# A Minibinder for the Helix and Strand Surface of GTP Cyclohydrolase 1

A protein surface made of a helix lying beside β-strands poses two chemical problems at once. Its nonpolar side chains need a partner of complementary shape, while its hydroxyls, charges and backbone groups need compensation for any water they lose. Such a surface, on GTP cyclohydrolase 1 from Clostridium botulinum, is here the target of a helical minibinder of 91 residues. All structures are models, and the effect of each mutation on binding is judged by computation, not by experiment.

Target sequence: MAIDVKAIEEHIRGILIALGDNPEREGLKDTPKRVAKMYEEVFKGMCYSNDEIAEMFNITFEDDLCINDNENDMVFMKEIEIFSHCEHHLALMYNMKVAIAYIPKGKIIGLSKMARIADMVGRRLQLQERIGSDIAEILQKITGSEDVAVIIEGEHGCMTTRGIKKSGTKTITTTLRGKFNTDPIISNKLMMLYTK

Starting binder: GIEELLAQMDTPEELALAAKVQFFFLMDRARNGFDVKSEEAFFAARRESDEEFTEEIDELVEKGELTPAKAVEKMERIQAKFKKKLEKLSQ

Here is the predicted structure of the unmutated complex.
Amino acid sequence: MAIDVKAIEEHIRGILIALGDNPEREGLKDTPKRVAKMYEEVFKGMCYSNDEIAEMFNITFEDDLCINDNENDMVFMKEIEIFSHCEHHLALMYNMKVAIAYIPKGKIIGLSKMARIADMVGRRLQLQERIGSDIAEILQKITGSEDVAVIIEGEHGCMTTRGIKKSGTKTITTTLRGKFNTDPIISNKLMMLYTK
Amino acid sequence: GIEELLAQMDTPEELALAAKVQFFFLMDRARNGFDVKSEEAFFAARRESDEEFTEEIDELVEKGELTPAKAVEKMERIQAKFKKKLEKLSQ
Repeated sequence: MAIDVKAIEEHIRGILIALGDNPEREGLKDTPKRVAKMYEEVFKGMCYSNDEIAEMFNITFEDDLCINDNENDMVFMKEIEIFSHCEHHLALMYNMKVAIAYIPKGKIIGLSKMARIADMVGRRLQLQERIGSDIAEILQKITGSEDVAVIIEGEHGCMTTRGIKKSGTKTITTTLRGKFNTDPIISNKLMMLYTK
Repeated sequence: GIEELLAQMDTPEELALAAKVQFFFLMDRARNGFDVKSEEAFFAARRESDEEFTEEIDELVEKGELTPAKAVEKMERIQAKFKKKLEKLSQ
């Protein structure tokens, strides 16, 4: 599906009026157009299903040399920076850092592709927990591995600017699939990689 | 166990992060022992327990009192509460 930029422009203008401001004033006259264009960019991930994202980035490498080694051989990437928007208030979720791990089953996805998947999933109206679930689902589809984990730290704009006004608070969520869920040795190894 | 693993952390900030991550792992793993049908109900219960644990850990960090043993004590107590929530959700 495509984002209806023109409709967004009209509705943003209506929001400015409802807030009691003058959409014709110099500072606001182009704001509806700028916001609509920004939404097209920052919500681009809403145009694609998880299956479509998996197909977009389904470029993997066969790793005959590594796959025969250790069942505890995991691929791990951390410090993937993304942003997103909380579906409850459309508020920015920022300073978000994603860590991803999986145990290969003969296919290895490139690190740049993992970062692009996380970015696209973040470009949606989201919950932090769902970002983790969506990333895990997409990686399971691409790699064929059941064993995937996602750890996300993030700060939420509604906690910083509304009511509480408590800056610096980080929300941590995890998604554990397969052996990451069932084998404490594997999840402990993940925790050590993440924290060190 | 978990206490020994946490003892490998070099700073209070690393210890707090490791404790929070381990607690999340414990909560997700605990679900395997219960038939909780509603994902939304599970996530709400987990969020409640996470907020309680995080607040207590952050308080210990602020006071300079966080240790692996204290983190495990809080994990065990709050995990027990969380399992009671899961038991109710599975009925």

The binder's first two helices lie against the target's C-terminal helix, around M191. The second also crosses the target strand from I172 to L176, and the third reaches toward target E129. Each mutation is made in the binder and compared with the working design, the best found up to that point.

1. The first design carries R46→K in the third helix, where the arginine hydrogen-bonds to the backbone of target T174. Here the mutation raises predicted binding, and the variant becomes the working design. The lysine only grazes T174. Binder D28 and R29 gain contact with target L176 and N181, while binder K20 and F24 lose touch with target I172 and T173, respectively. The benefit may be indirect, with a slimmer cation letting the second helix settle differently.

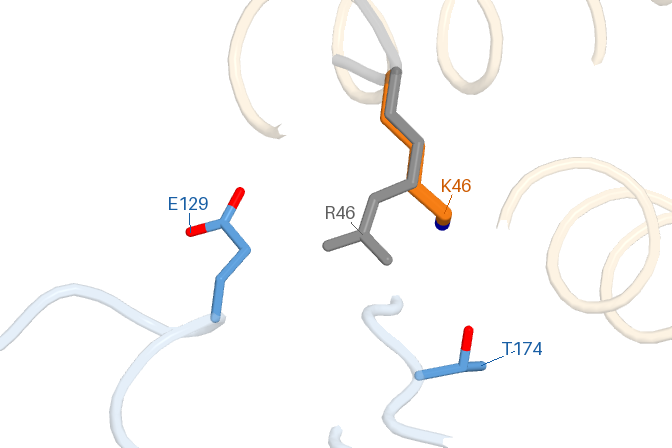
R46→K near target E129 and T174, with the old side chain in gray, the new one in orange and target residues in blue. Only one of the repeated predictions is pictured each time, with dashes for its possible hydrogen bonds; the discussion ignores those that don't recur across predictions.

2. L17→K places a charge in the second helix, where leucine rests against target Y194 and T195. Evaluated against the target, this variant shows essentially no change in predicted affinity, and the working design keeps L17. The lysine preserves those contacts and adds a salt bridge to target E153. Its methylene chain probably substitutes for leucine, while the ion pair may only repay the cost of desolvating its charges.

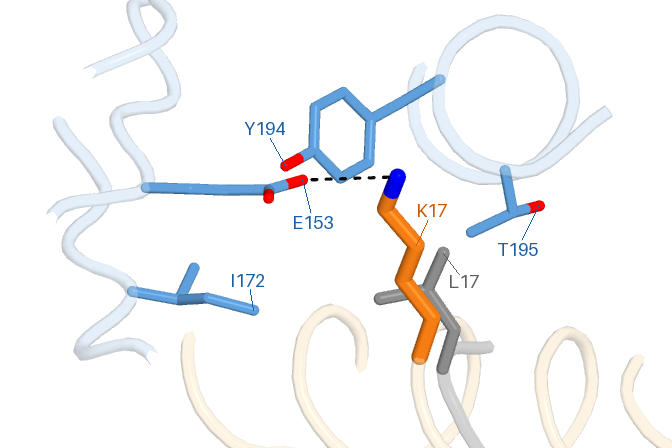
L17→K with target E153, I172, Y194 and T195.

3. F25→H alters a second-helix ring that sits among target I151, T174, L176, S187, L190 and M191. In the computed comparison, this binder falls far short of the working design and is set aside. No reliable pose emerges, so its contacts cannot be described. A smaller, polar imidazole is presumably a poor occupant of this largely nonpolar hollow between strands and helix.

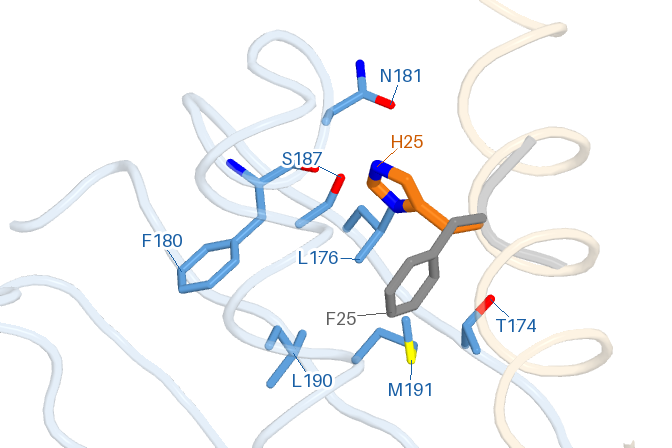
F25→H, laid onto the earlier design's pose, with target T174, L176, F180, N181, S187, L190 and M191.

4. L6→F enlarges a first-helix residue that has no consistent contact with the target. Predicted affinity is diminished relative to the working design, and leucine stays. The ring brushes target M191 and binder M9 gains contact with target T195, but binder D28 leaves target L176. The added bulk may shift the binder slightly while burying little surface of its own.

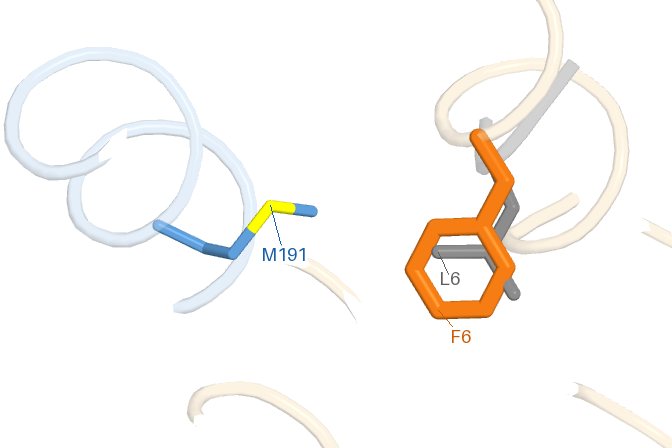
L6→F beside target M191.

5. F43→Y adds a hydroxyl to a third-helix ring that leans on target E129. When binding is modelled, the result is a loss relative to the working design, which retains phenylalanine. The tyrosine makes no persistent target contact, and binder D28 again parts from target L176. Possibly the hydroxyl finds no partner and keeps the ring turned toward water.

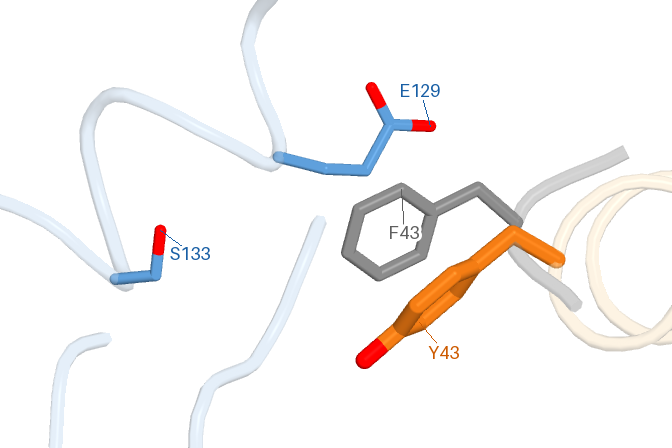
F43→Y with target E129 and S133.

6. F43→W replaces the same phenylalanine, which touches only target E129, with an indole. For this variant, binding is predicted to improve greatly, and it becomes the working design, carrying K46 and W43. The tryptophan spreads across target L127, E129, R130 and S133. Even charged residues have nonpolar stems, and a broad, flat ring can plausibly cover these while leaving their charged tips solvated.

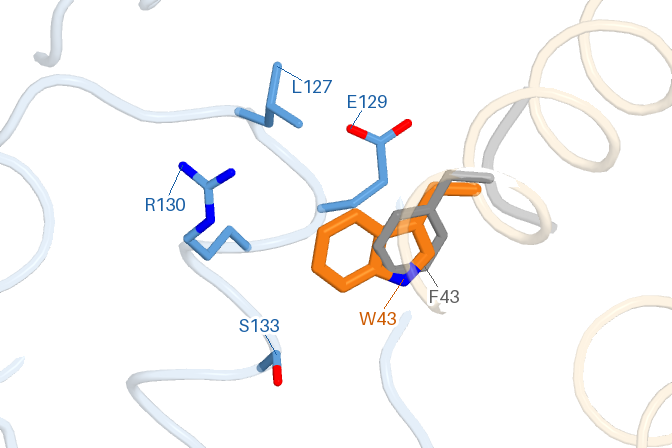
F43→W with target L127, E129, R130 and S133.

7. W43→M puts a flexible thioether in place of the indole covering that patch. Here the mutation sharply lowers predicted binding, so tryptophan remains. Methionine reaches only target E129. Several contacts shift elsewhere, with binder Q22 and D28 losing their hold on target M191 and L176. Taken together, the variants at position 43 suggest that hydrophobicity alone is insufficient and that the breadth of the ring matters.

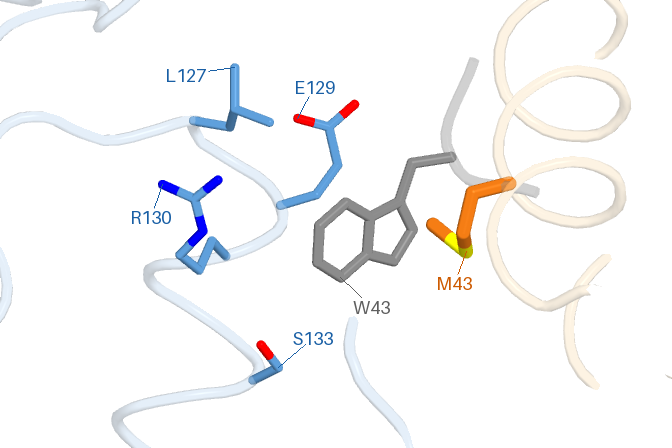
W43→M with target L127, E129, R130 and S133.

8. E55→R reverses a charge in the third helix, at a residue with no regular partner on the target. The variant shows about the same computed affinity, and the working design keeps E55. Arginine finds no lasting partner either. The position probably remains surrounded by water, where the sign of its charge matters little to the interface.

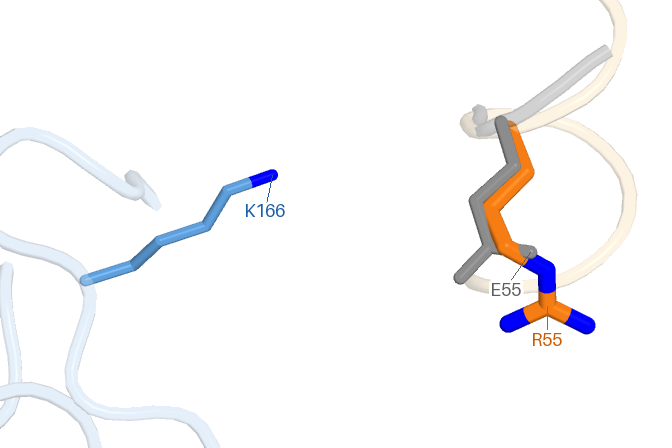
E55→R with target K166.

9. A18→Y introduces a large ring in the second helix, where the alanine methyl meets target M191. This binder is predicted to perform far below the working design and is not carried forward. The tyrosine contacts target M192 and T195 and hydrogen-bonds to the latter, but binder L5 loses its grip on target N188, M191 and M192. The ring seems to wedge the first helix away, sacrificing more than it supplies.

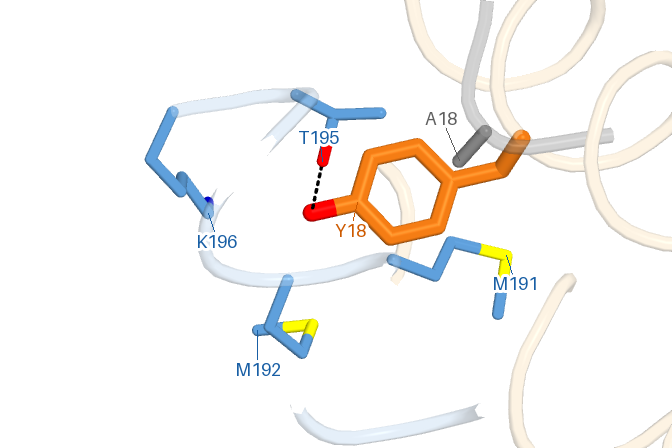
A18→Y with target M191, M192, T195 and K196.

10. F25→W enlarges the phenylalanine lodged between the target's strands and its C-terminal helix. Computed affinity is greatly diminished, and F25 is kept. As with histidine, the model yields no trustworthy binding arrangement. Since both a smaller and a larger ring fare badly, each bringing a polar nitrogen, the hollow appears to select for phenylalanine's size and nonpolar character.

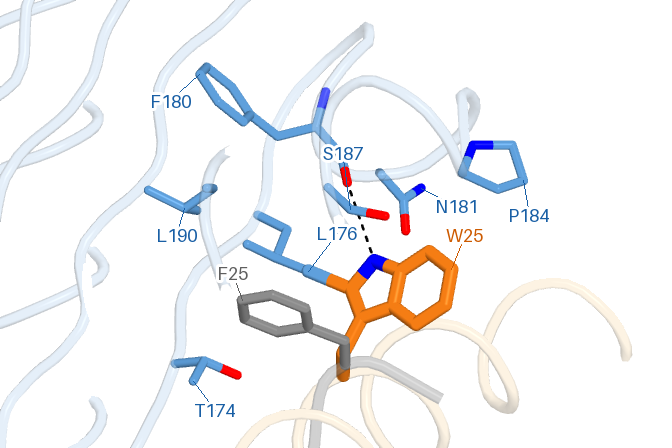
F25→W with target T174, L176, F180, N181, P184, S187 and L190.

11. L5→F makes an aromatic residue of the first-helix leucine that fits against target N188, M191 and M192. The modelled result is a large loss of binding relative to the working design, which keeps leucine. The ring still touches both methionines but misses N188, and binder A18 is separated from target M191. A rigid ring may hold the neighboring helices apart where a branched aliphatic chain lets them close.

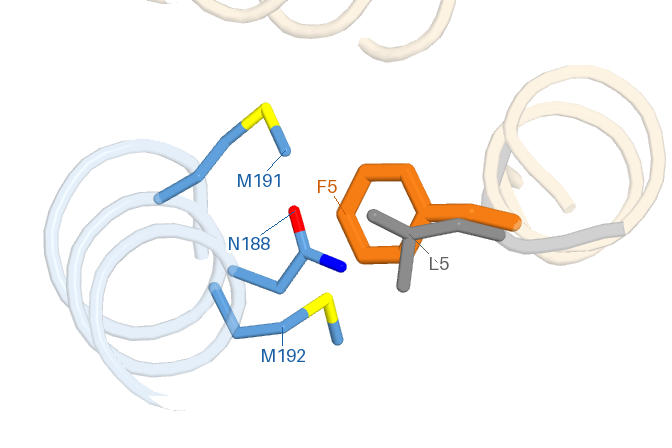
L5→F with target N188, M191 and M192.

12. L5→Y sets a phenol in place of the same leucine, beside target N188 and the methionines. For this variant, binding is predicted to deteriorate severely, and L5 again stays. Tyrosine also keeps the methionines and loses N188. Binder R29 gains contact with target P184, but binder M9 leaves target M192, and binder D10 and E14 lose their salt bridges to target K196. Ring bulk, common to both replacements, is the likely difficulty.

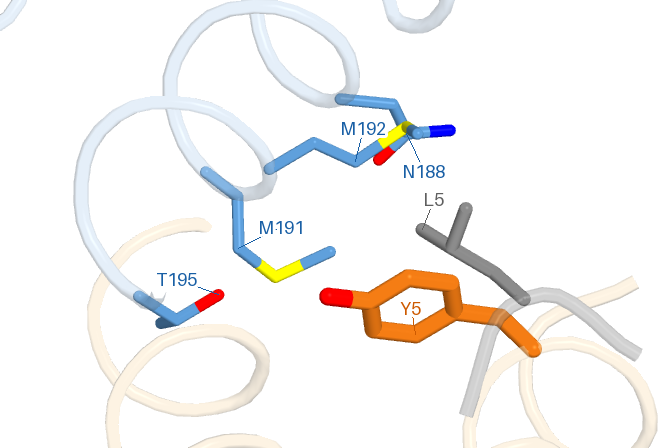
L5→Y with target N188, M191, M192 and T195.

13. F24→Q exchanges a ring for an amide in the second helix, where phenylalanine lies on target I172 and T174. Here the mutation raises predicted binding, and Q24 joins W43 and K46 in the working design. Glutamine touches target I172, T173 and T174 and hydrogen-bonds to the backbone of I172 and T174. Binder K46 now also bonds to the T174 backbone, while binder K20 and Q8 regain target I172 and M192. An amide both donates and accepts hydrogen bonds, so it probably satisfies strand groups that a phenyl ring can only cover.

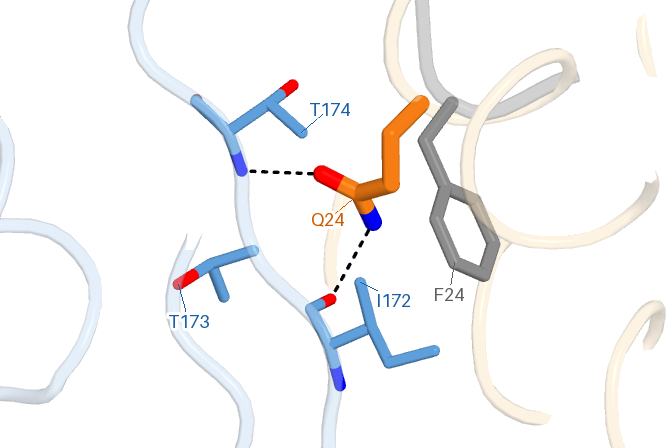
F24→Q with target I172, T173 and T174.

14. Q24→W substitutes an indole for the amide bonded to that strand's backbone. The variant shows a steep loss in computed affinity, and glutamine is retained. No dependable pose is obtained, so the explanation is tentative. Tryptophan cannot reproduce the amide's paired donor and acceptor, and it may be too large for a space that accommodated phenylalanine.

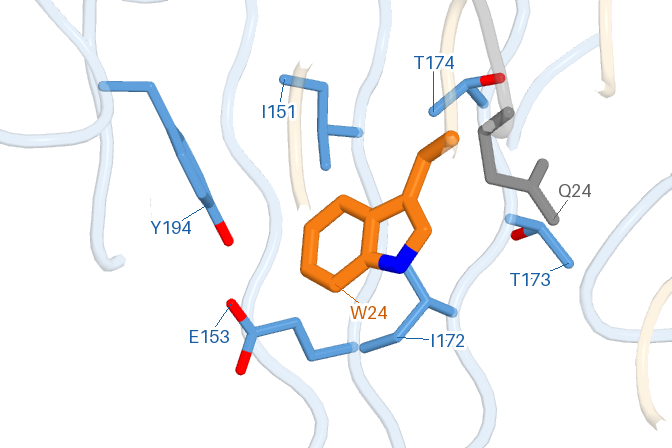
Q24→W with target I151, E153, I172, T173, T174 and Y194.

15. V21→Y extends a compact second-helix residue that contacts target M191 and Y194. By prediction, this binder greatly underperforms the working design, and valine stays. The tyrosine gives up Y194, reaches target I151, T174, L190 and M191, and hydrogen-bonds to both the side chain and backbone of target S187. Much of this territory already belongs to binder F25, which loses contact with target L190. The two rings probably compete for one hollow.

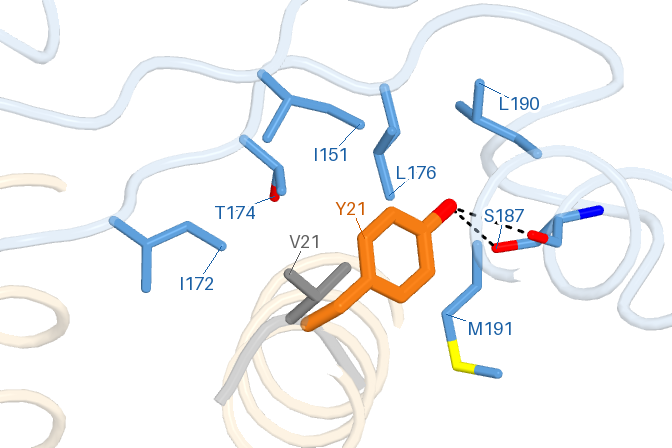
V21→Y with target I151, I172, T174, L176, S187, L190 and M191.

16. K46→R restores the original arginine, replacing a lysine that now hydrogen-bonds to the backbone of target T174. Predicted affinity is strongly diminished, and lysine is kept. Arginine makes only glancing contact with T174. Although binder R29 gains a hydrogen bond to the backbone of target F180, binder Q24 loses its bond to the T174 backbone and binder E40 its salt bridge to target R130. Lysine is thus favored in both backgrounds, perhaps because the wider guanidinium crowds its neighbors along the strand.

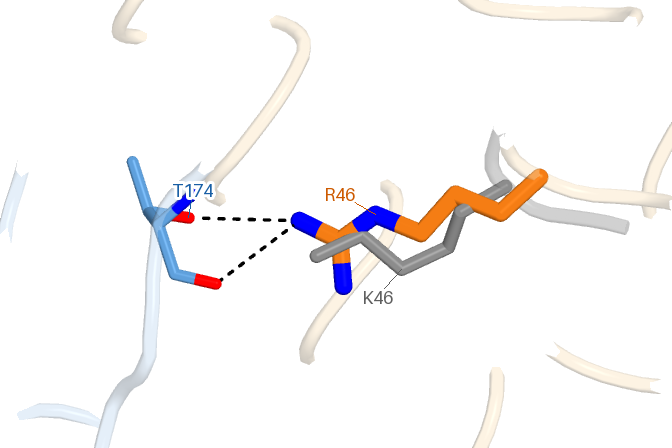
K46→R beside target T174.

The best design overall is the thirteenth, which combines R46→K, F43→W and F24→Q. It is predicted to bind far better than the starting binder, and its interface is modelled with confidence.

Final binder: GIEELLAQMDTPEELALAAKVQFQFLMDRARNGFDVKSEEAFWAAKRESDEEFTEEIDELVEKGELTPAKAVEKMERIQAKFKKKLEKLSQ

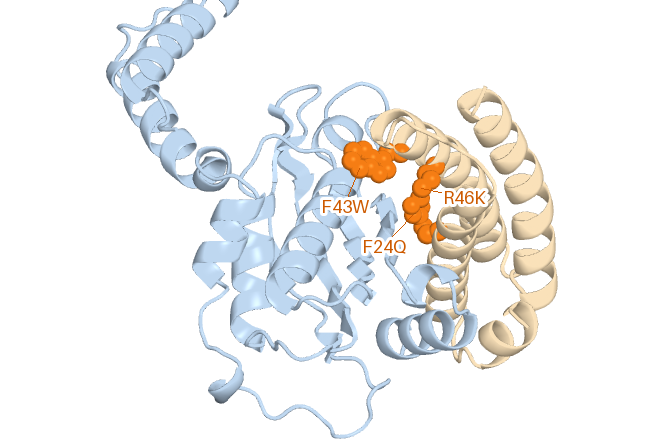
The final complex, with the target in pale blue, the binder in pale orange and the side chains that differ from the start as orange spheres.

On this target, the predictions favor a closely fitted nonpolar center. Binder F25 fills the hollow by target L176, L190 and M191, while leucine at 5, alanine at 18 and valine at 21 fit against the C-terminal helix. Along the target strand at I172 and T174, they favor slender hydrogen-bonding side chains, glutamine at binder position 24 and lysine at 46. The target patch from L127 to S133 is best served by the broad ring of tryptophan at binder position 43. Binder D10, E14 and R47 supply salt bridges to target K196 and E129, and Q22, D28, R29 and N32 add hydrogen bonds, although none of these was mutated.

The predictions disfavor the aromatic replacements tried at binder positions 5, 6, 18 and 21, histidine or tryptophan at 25, tryptophan at 24, tyrosine or methionine at 43, and arginine at 46. A positive charge at 17 or 55 is tolerated without evident benefit. In these models, a new contact is worth little if it displaces a neighbor that already fits.